Changing a minibinder against an S1 motif protein

The target was an S1 motif domain-containing protein from a Paracoccaceae bacterium, possibly just one domain of it. Its binding site was mostly strands and loops, with hydrophobic side chains among lysines and acidic residues. All structures and outcomes here were computed, and none was measured in an experiment.

Target sequence: MDKNLKLICSQKQATTQIGFTSSEFQDSLDGEFKDSVNEMAIEKIKKDIEGRCIGSGYVVPNTVKLVERGSISFPHEALQLHYSIKVVYEYTLCNPNPGVVLNCKVVTKNQIGILGRLNSDISPLVILIPRDLCDKKEKLNLLDNCNKGDQISVVVVAKKFEQNDKKITVIAELE

Starting binder: MSIDSKLPVNLKDLPEGFKKSDLERIAEEFGLKLGIFDIEDPDDDEFLIYLSVRRENGRLPISTKIVSAEQLERN

Backbone model:
């Protein structure tokens, strides 16, 4: 994992109920493979949360893993769900706190400021460094002399994201 | 610091399928600074839209929104 991602990521656990149809259940019963049910449950969770924001931040792709699985339940109201299981899973959550120092790459620059991204293939942040936030002439000169592709050090000032967003918007200042 | 506060225009209230020229007109009407940044993500064709107004008491009111190219470049 990239150094910058490690600074803003943490391991999380959650519990949920995973529902599946009779045909999905039948496919998992081919022989004695409980692993097929586990794989199906994890794939459903991955499709729901990986690579996007949930209420607490961005879920890093390919980090959802099964921790624990309960018994298959027959729903009391059979018309709503055919089968369900209780699942405890873990994942890596990215959530940049204000004050964190990050190295990012300059992507674009215009009269408003600099847009940056982390160098990782997994790039959950859109980092904006507004020119109008620069209080010191030294910082303003640094900003004005930055070019596309440069590596810069920034301090997180604020963040914004909503459910299902593919990225977290970060407002930052040059360090 | 609060994003989307104290601006006369909230980007969350903009209709789907707006044009760049609509944003320019709105920014001029309300005296706002407008920035449109290509995110240049190889997997997604998206832009960051930025609005701000002059600092007041050391604070910079900022509003941002990420939109798809489809949402912004509609003819």
């Amino acid at each position: 994992m990239d150094k910058n991602l490690k600074l803003i990521c943490s391991q999380k656990q959650a519990t949920t109920q995973i529902g599946f149809t009779s045909s999905e259940f039948q496919d998992s019963l081919d022989g004695e493979f409980k692993d097929s049910v586990n794989e199906m449950a994890i794939e459903k969770i991955k499709k729901d949360i990986e690579g996007r924001c949930i209420g607490s931040g961005y879920v890093v792709p390919n980090t959802v893993k099964l921790v624990e699985r309960g018994s298959i339940s027959f729903p009391h109201e059979a018309l709503q769900l055919h089968y369900s299981i209780k699942v405890v899973y873990e994942y890596t959550l990215c959530n940049p706190n204000p004050g964190v120092v990050l190295n990012c790459k300059v992507v674009t620059k215009n009269q408003i400021g600099i847009l940056g991204r982390l160098n990782s293939d997994i790039s959950p942040l859109v980092i904006l460094i507004p020119r109008d936030l620069c209080d010191k002439k030294e910082k303003l000169n640094l900003l004005d002399n930055c070019n596309k592709g440069d590596q810069i050090s920034v301090v997180v000032v604020a963040k914004k994201f909503e459910q299902n967003d593919k990225k977290i918007t970060v407002i930052a200042e040059l360090e | 610091m609060s994003i989307d506060s104290k601006l006369p225009v909230n980007l969350k209230d903009l209709p789907e399928g707006f044009k760049k020229s609509d944003l320019e007109r709105i920014a001029e009407e309300f005296g706002l600074k407008l920035g449109i940044f290509d995110i240049e993500d190889p997997d997604d064709d998206e832009f960051l839209i930025y609005l701000s107004v002059r600092r007041e008491n050391g604070r910079l009111p900022i509003s941002t929104k990420i939109v798809s190219a489809e949402q912004l470049e509609r003819n």

The binder had 75 residues, so higher numbers always denote the target. Its three strands and nearby loops faced a surface that included Ile112, Leu115, Leu128 and Ile171.

The first round put phenylalanine in place of Ile3, glutamate in place of Asp44 and valine in place of Tyr50. The design ranked higher and became the running best. In the opening loop, Phe3 kept contact with the target's Ala158, Lys160 and Ile171 and added Lys159, plausibly because a ring covers more surface. Glu44 preserved a salt bridge to Lys166, while Val50 gave up Pro130. On the first strand, Leu34 and Ile36 gained backbone hydrogen bonds to Gln111 and Asn110. No change could be credited alone.

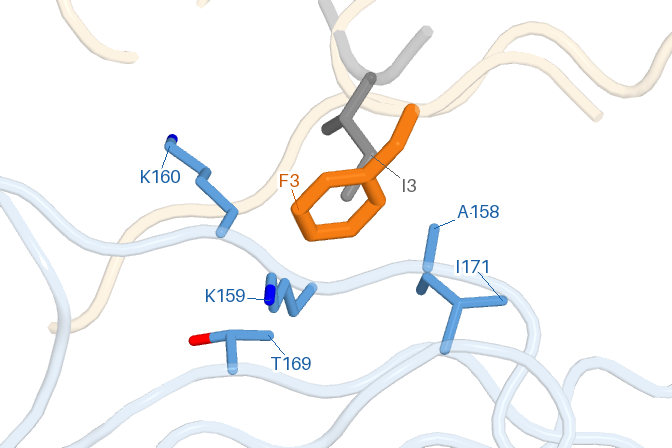
Phenylalanine in place of Ile3 near Ala158, Lys159, Lys160 and Ile171, with the old side chain gray, the new one orange and target residues blue. Here and below, any dashes link polar atoms that lie close in one sampled model; the discussion ignores those that don't recur across predictions.

Next came threonine in place of Leu34, aspartate in place of Gly35 and tyrosine in place of Glu44. The modelled interaction got much weaker. Position 34 lost its hydrogen bond to Gln111, and Asp35 set a charge against hydrophobic Ile112, probably a poor match. Tyr44 touched Lys166 but could not form a salt bridge.

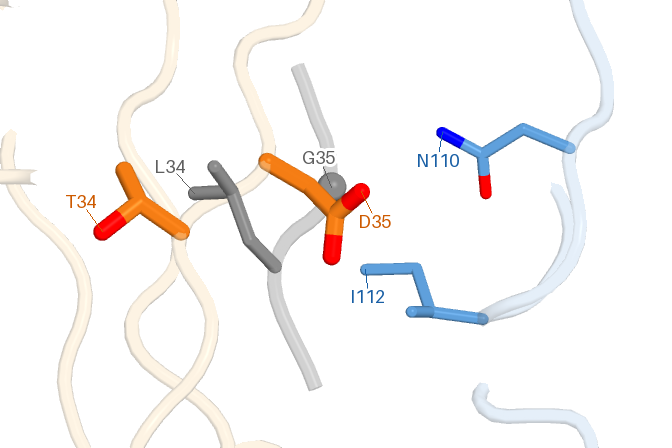
Aspartate in place of Gly35 and threonine in place of Leu34, beside the target's Asn110 and Ile112.

Phenylalanine in place of Leu48, lysine in place of Arg54 and threonine in place of Ile62 brought a large predicted loss. The variant could not be placed reliably on the target. These strand positions had made only light contact, Leu48 near Leu115 and Leu128, Arg54 near Asp132 and Ile62 near Pro130, which left the size of the loss unexplained.

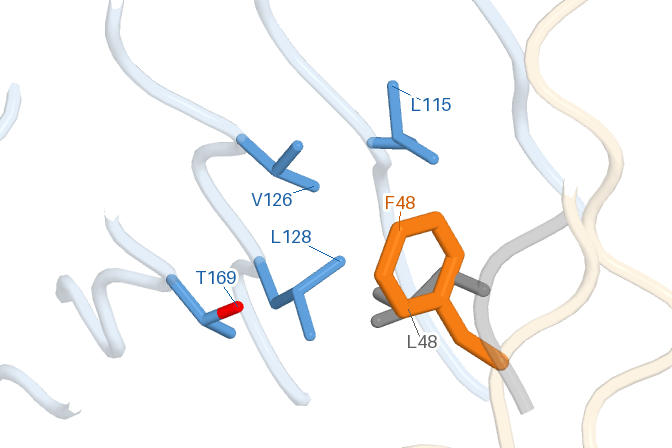
Phenylalanine in place of Leu48, with the target's Leu115, Val126, Leu128 and Thr169.

With phenylalanine in place of Leu34, alanine in place of Glu44 and glutamate in place of Leu48, the design ranked far lower. Its position on the target was again uncertain. Alanine could not pair with Lys166, and Glu48 would have brought a charge toward hydrophobic Leu115, Val126 and Leu128, which may have been costly.

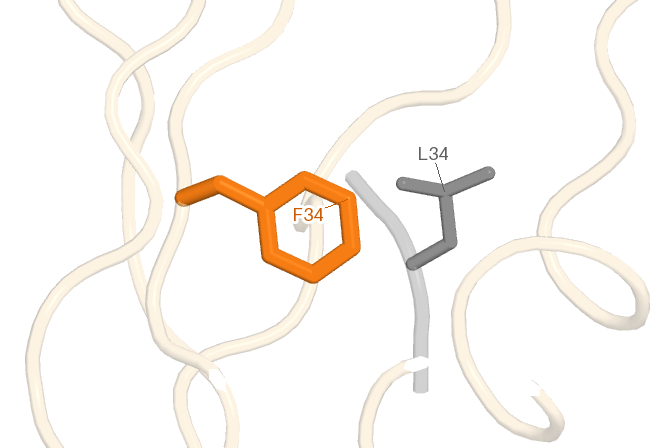
Phenylalanine in place of Leu34, with the variant laid onto the earlier design's pose and no target residue close enough to draw.

The fifth round tried leucine in place of Phe3, lysine in place of Ser5 and aspartate in place of Arg55. The ranking held about level, so the running best stayed. Leu3 found hydrophobic partners in the target's Val157 and Ile171, while Lys5 made no lasting contact. Position 55 lost its salt bridge to Asp135, perhaps offset by a new hydrogen bond from Arg54 to the backbone of Asp132.

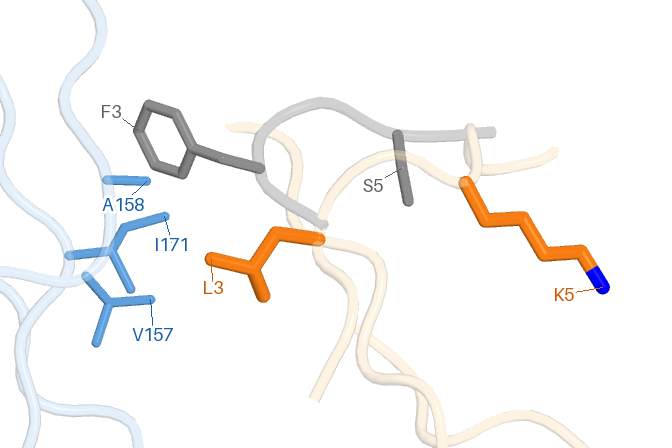
Leucine in place of Phe3 and lysine in place of Ser5, with the old binder laid onto the new pose and the target's Val157, Ala158 and Ile171 shown.

Tyrosine in place of Phe3, phenylalanine in place of Asp41 and tryptophan in place of Thr64 followed, and the modelled interface deteriorated sharply. No dependable arrangement emerged. Phe41 removed the loop charge that had paired with the target's Lys167. Tryptophan may also have crowded the third strand near Thr169, and tyrosine added a polar hydroxyl to a largely hydrophobic contact.

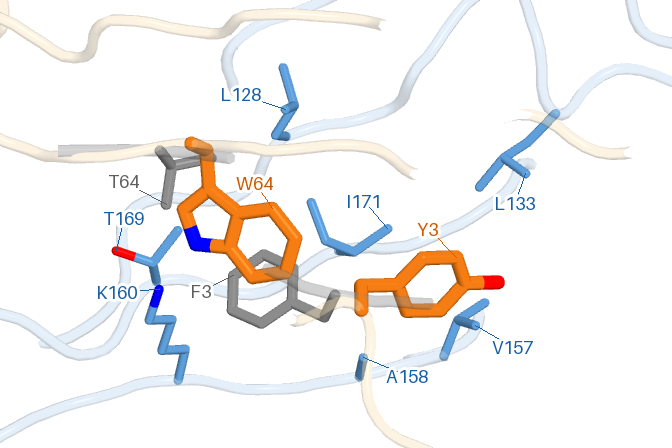
Tyrosine in place of Phe3 and tryptophan in place of Thr64, near the target's Val157, Lys160, Thr169 and Ile171.

Leucine in place of Asp4, serine in place of Phe37 and aspartate in place of Glu40 made the modelled interaction far weaker. The binding geometry became unclear. Asp4 had no regular partner, but Phe37, on the first strand, had nestled against the target from Thr108 to Leu115 and reached Leu128. Small, polar serine probably could not fill that space. The shorter Asp40 might also have struggled to reach Lys148.

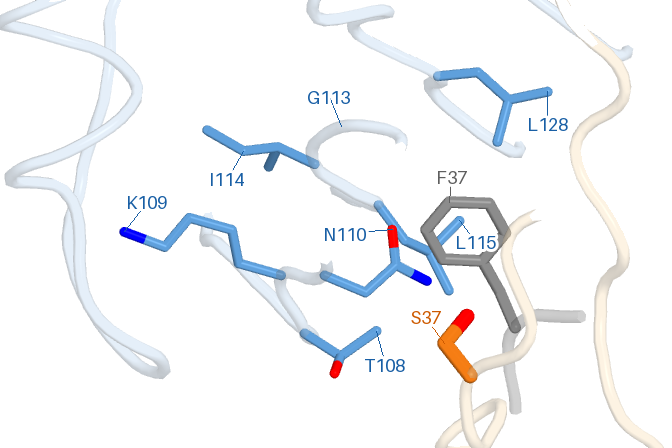
Serine in place of Phe37, among the target's Thr108, Asn110, Gly113, Leu115 and Leu128.

The eighth round placed aspartate in place of Leu34, leucine in place of Ile36 and threonine in place of Phe37. The predicted loss was large, with no trustworthy placement. Threonine offered little of the ring's surface. Aspartate and leucine also favor strands less than the residues they replaced, which may have unsettled the backbone bonds to the target's Gln111 and Asn110.

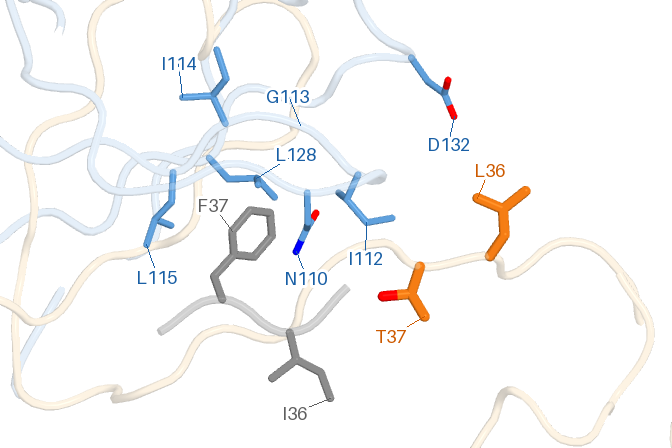
Threonine in place of Phe37 and leucine in place of Ile36, laid onto the earlier design's pose near the target's Asn110, Ile112 and Leu115.

A design with isoleucine in place of Met1, isoleucine in place of Arg55 and leucine in place of Ile66 ranked much lower. Positions 1 and 66 still only grazed the target. The bridge to Asp135 disappeared, although that had been tolerated in the fifth round. Elsewhere, Asp41 lost its salt bridge to Lys167, a possible contributor.

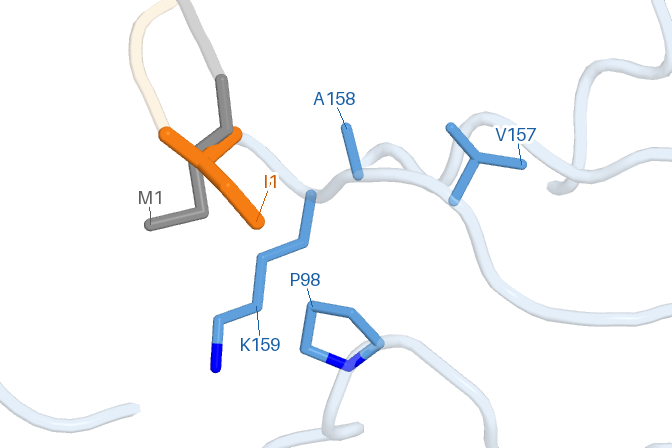
Isoleucine in place of Met1, with the old binder laid onto the new pose near the target's Val157, Ala158 and Lys159.

Leucine in place of Phe3, tyrosine in place of Phe30 and tyrosine in place of Val50 left the ranking essentially unchanged, and were not kept. Leu3 again lay against the target's Val157 and Ile171, and Tyr30, in a helix, made no persistent contact. Tyr50 regained Pro130, while Leu34 lost its bond to Gln111. Positions 3 and 50 thus seemed to accept more than one size.

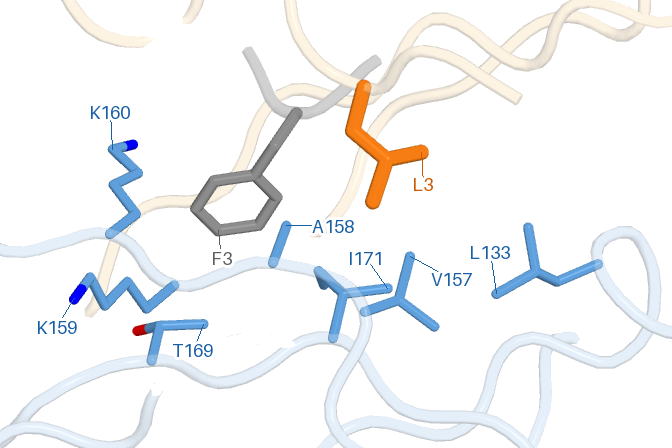
Leucine in place of Phe3, with the target's Val157, Ala158, Lys160 and Ile171.

With leucine in place of Phe37, phenylalanine in place of Val50 and alanine in place of Ser52, the modelled interface deteriorated greatly. Leu37 retained only Leu115 of the ring's partners, and the backbone bonds to Asn110 and Gln111 vanished. Phe50 kept Ile112 and Leu128, and Ala52 gave up just a glancing contact. This suggested that position 37 needed shape as well as hydrophobicity.

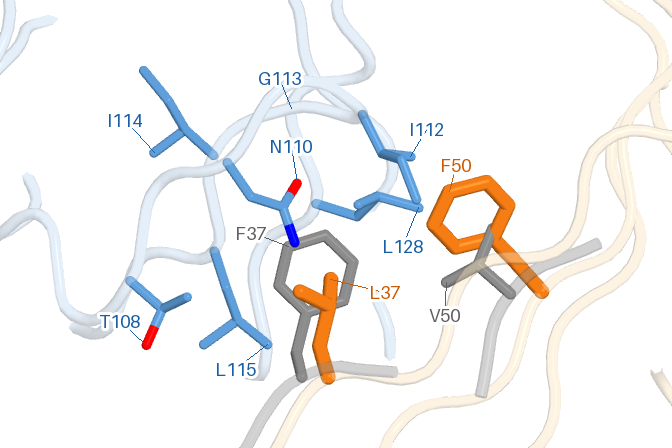
Leucine in place of Phe37 and phenylalanine in place of Val50, near the target's Asn110, Ile112, Leu115 and Leu128.

Tryptophan in place of Glu44, aspartate in place of Arg54 and isoleucine in place of Thr64 gave no clear predicted gain or loss, and the running best stood. Trp44 rested against the target's Lys166, so that salt bridge appeared dispensable. Asp54 sat near the like charge of Asp132. Ile64 kept the backbone bond to Lys160 and added side-chain contact there, possibly compensating.

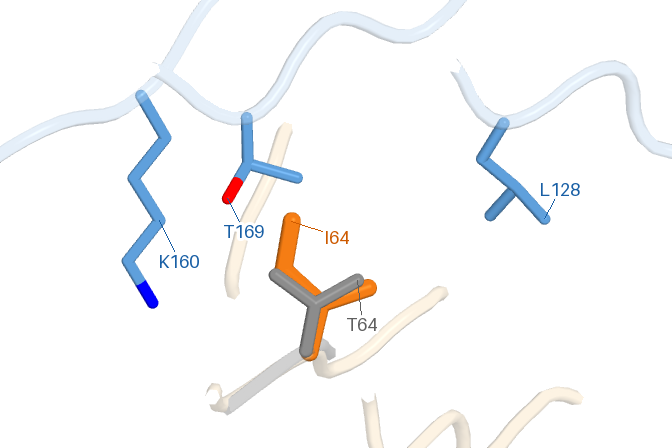
Isoleucine in place of Thr64, with the target's Leu128, Lys160 and Thr169.

The next round introduced glycine in place of Lys6, glutamate in place of Lys20 and methionine in place of Glu46. The modelled interaction got stronger, making this the running best. On the second strand, Met46 reached the target's Lys166 and Lys167, which Glu46 had not engaged, presumably because methionine suits the hydrocarbon stems of lysines. Ile39 also met Lys167, and Arg54 bonded to Asp132 and Asp135. Gly6 and Glu20 had no stable contacts, but removing positive charge may have helped near a lysine-rich site.

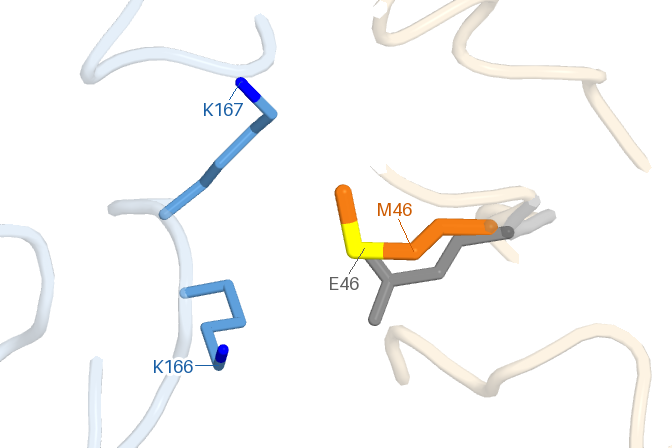
Methionine in place of Glu46, beside the target's Lys166 and Lys167.

Glutamate in place of Asp4, aspartate in place of Ile36 and leucine in place of Phe37 ranked far lower. The model found no convincing placement. Asp4 had been paired with the target's Lys160, and glutamate at least kept its charge. Likelier causes were the missing ring and an aspartate in the strand that bonded to Asn110.

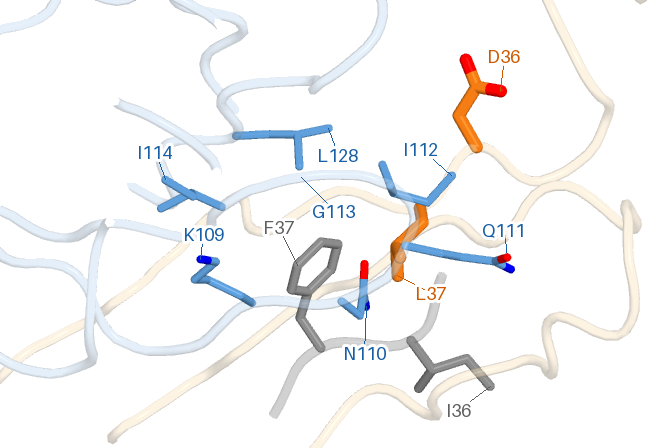
Leucine in place of Phe37 and aspartate in place of Ile36, laid onto the earlier design's pose near the target's Asn110, Ile112 and Leu128.

Arginine in place of Gly17, glutamate in place of Arg59 and leucine in place of Pro61 produced a predicted gain and were kept. None of these positions held contact with the target before or after, so the contacts offered little explanation. Replacing proline may have regularized the third strand, where Thr64 gained a hydrogen bond to Lys160, although Arg54 lost its bridge to Asp135.

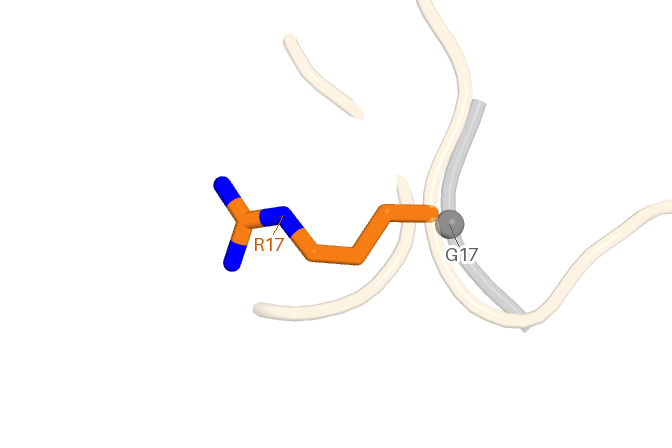
Arginine in place of Gly17, with no target residue close enough to draw.

That design was the best overall, ranking far higher than the start with a confidently predicted interface. It carried Phe3, Glu44 and Val50, then Gly6, Glu20 and Met46, and then Arg17, Glu59 and Leu61.

Final binder: MSFDSGLPVNLKDLPERFKESDLERIAEEFGLKLGIFDIEDPDEDMFLIVLSVRRENGELLISTKIVSAEQLERN

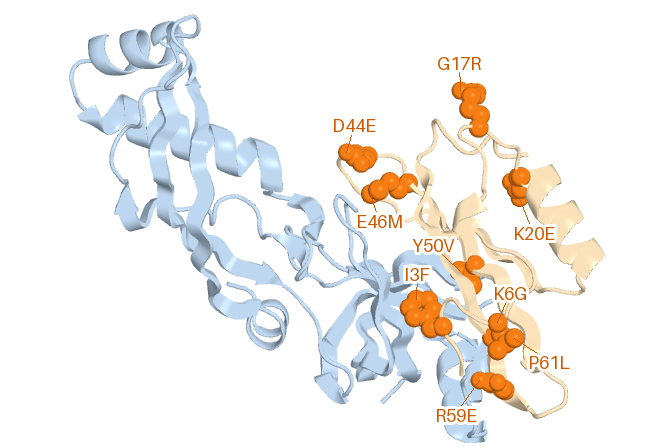
The final complex, with the target pale blue, the binder pale orange and side chains that differ from the start as orange spheres.

For this target, the predictions favored phenylalanine at binder position 37, against Asn110, Gly113, Leu115 and Leu128, with Leu34 and Ile36 making backbone bonds beside it. They favored phenylalanine or leucine at position 3 near Ile171, valine or tyrosine at 50 near Ile112, and threonine or isoleucine at 64 near Lys160. The target's lysines were met by acidic residues at 4, 40 and 41 and by methionine at 46, while 44 accepted glutamate or tryptophan. The predictions argued against shrinking Phe37, putting aspartate in the first strand, replacing Leu34 or Leu48, and losing the pairing of Asp41 with Lys167. Because changes always came in groups, each of these preferences remained an inference.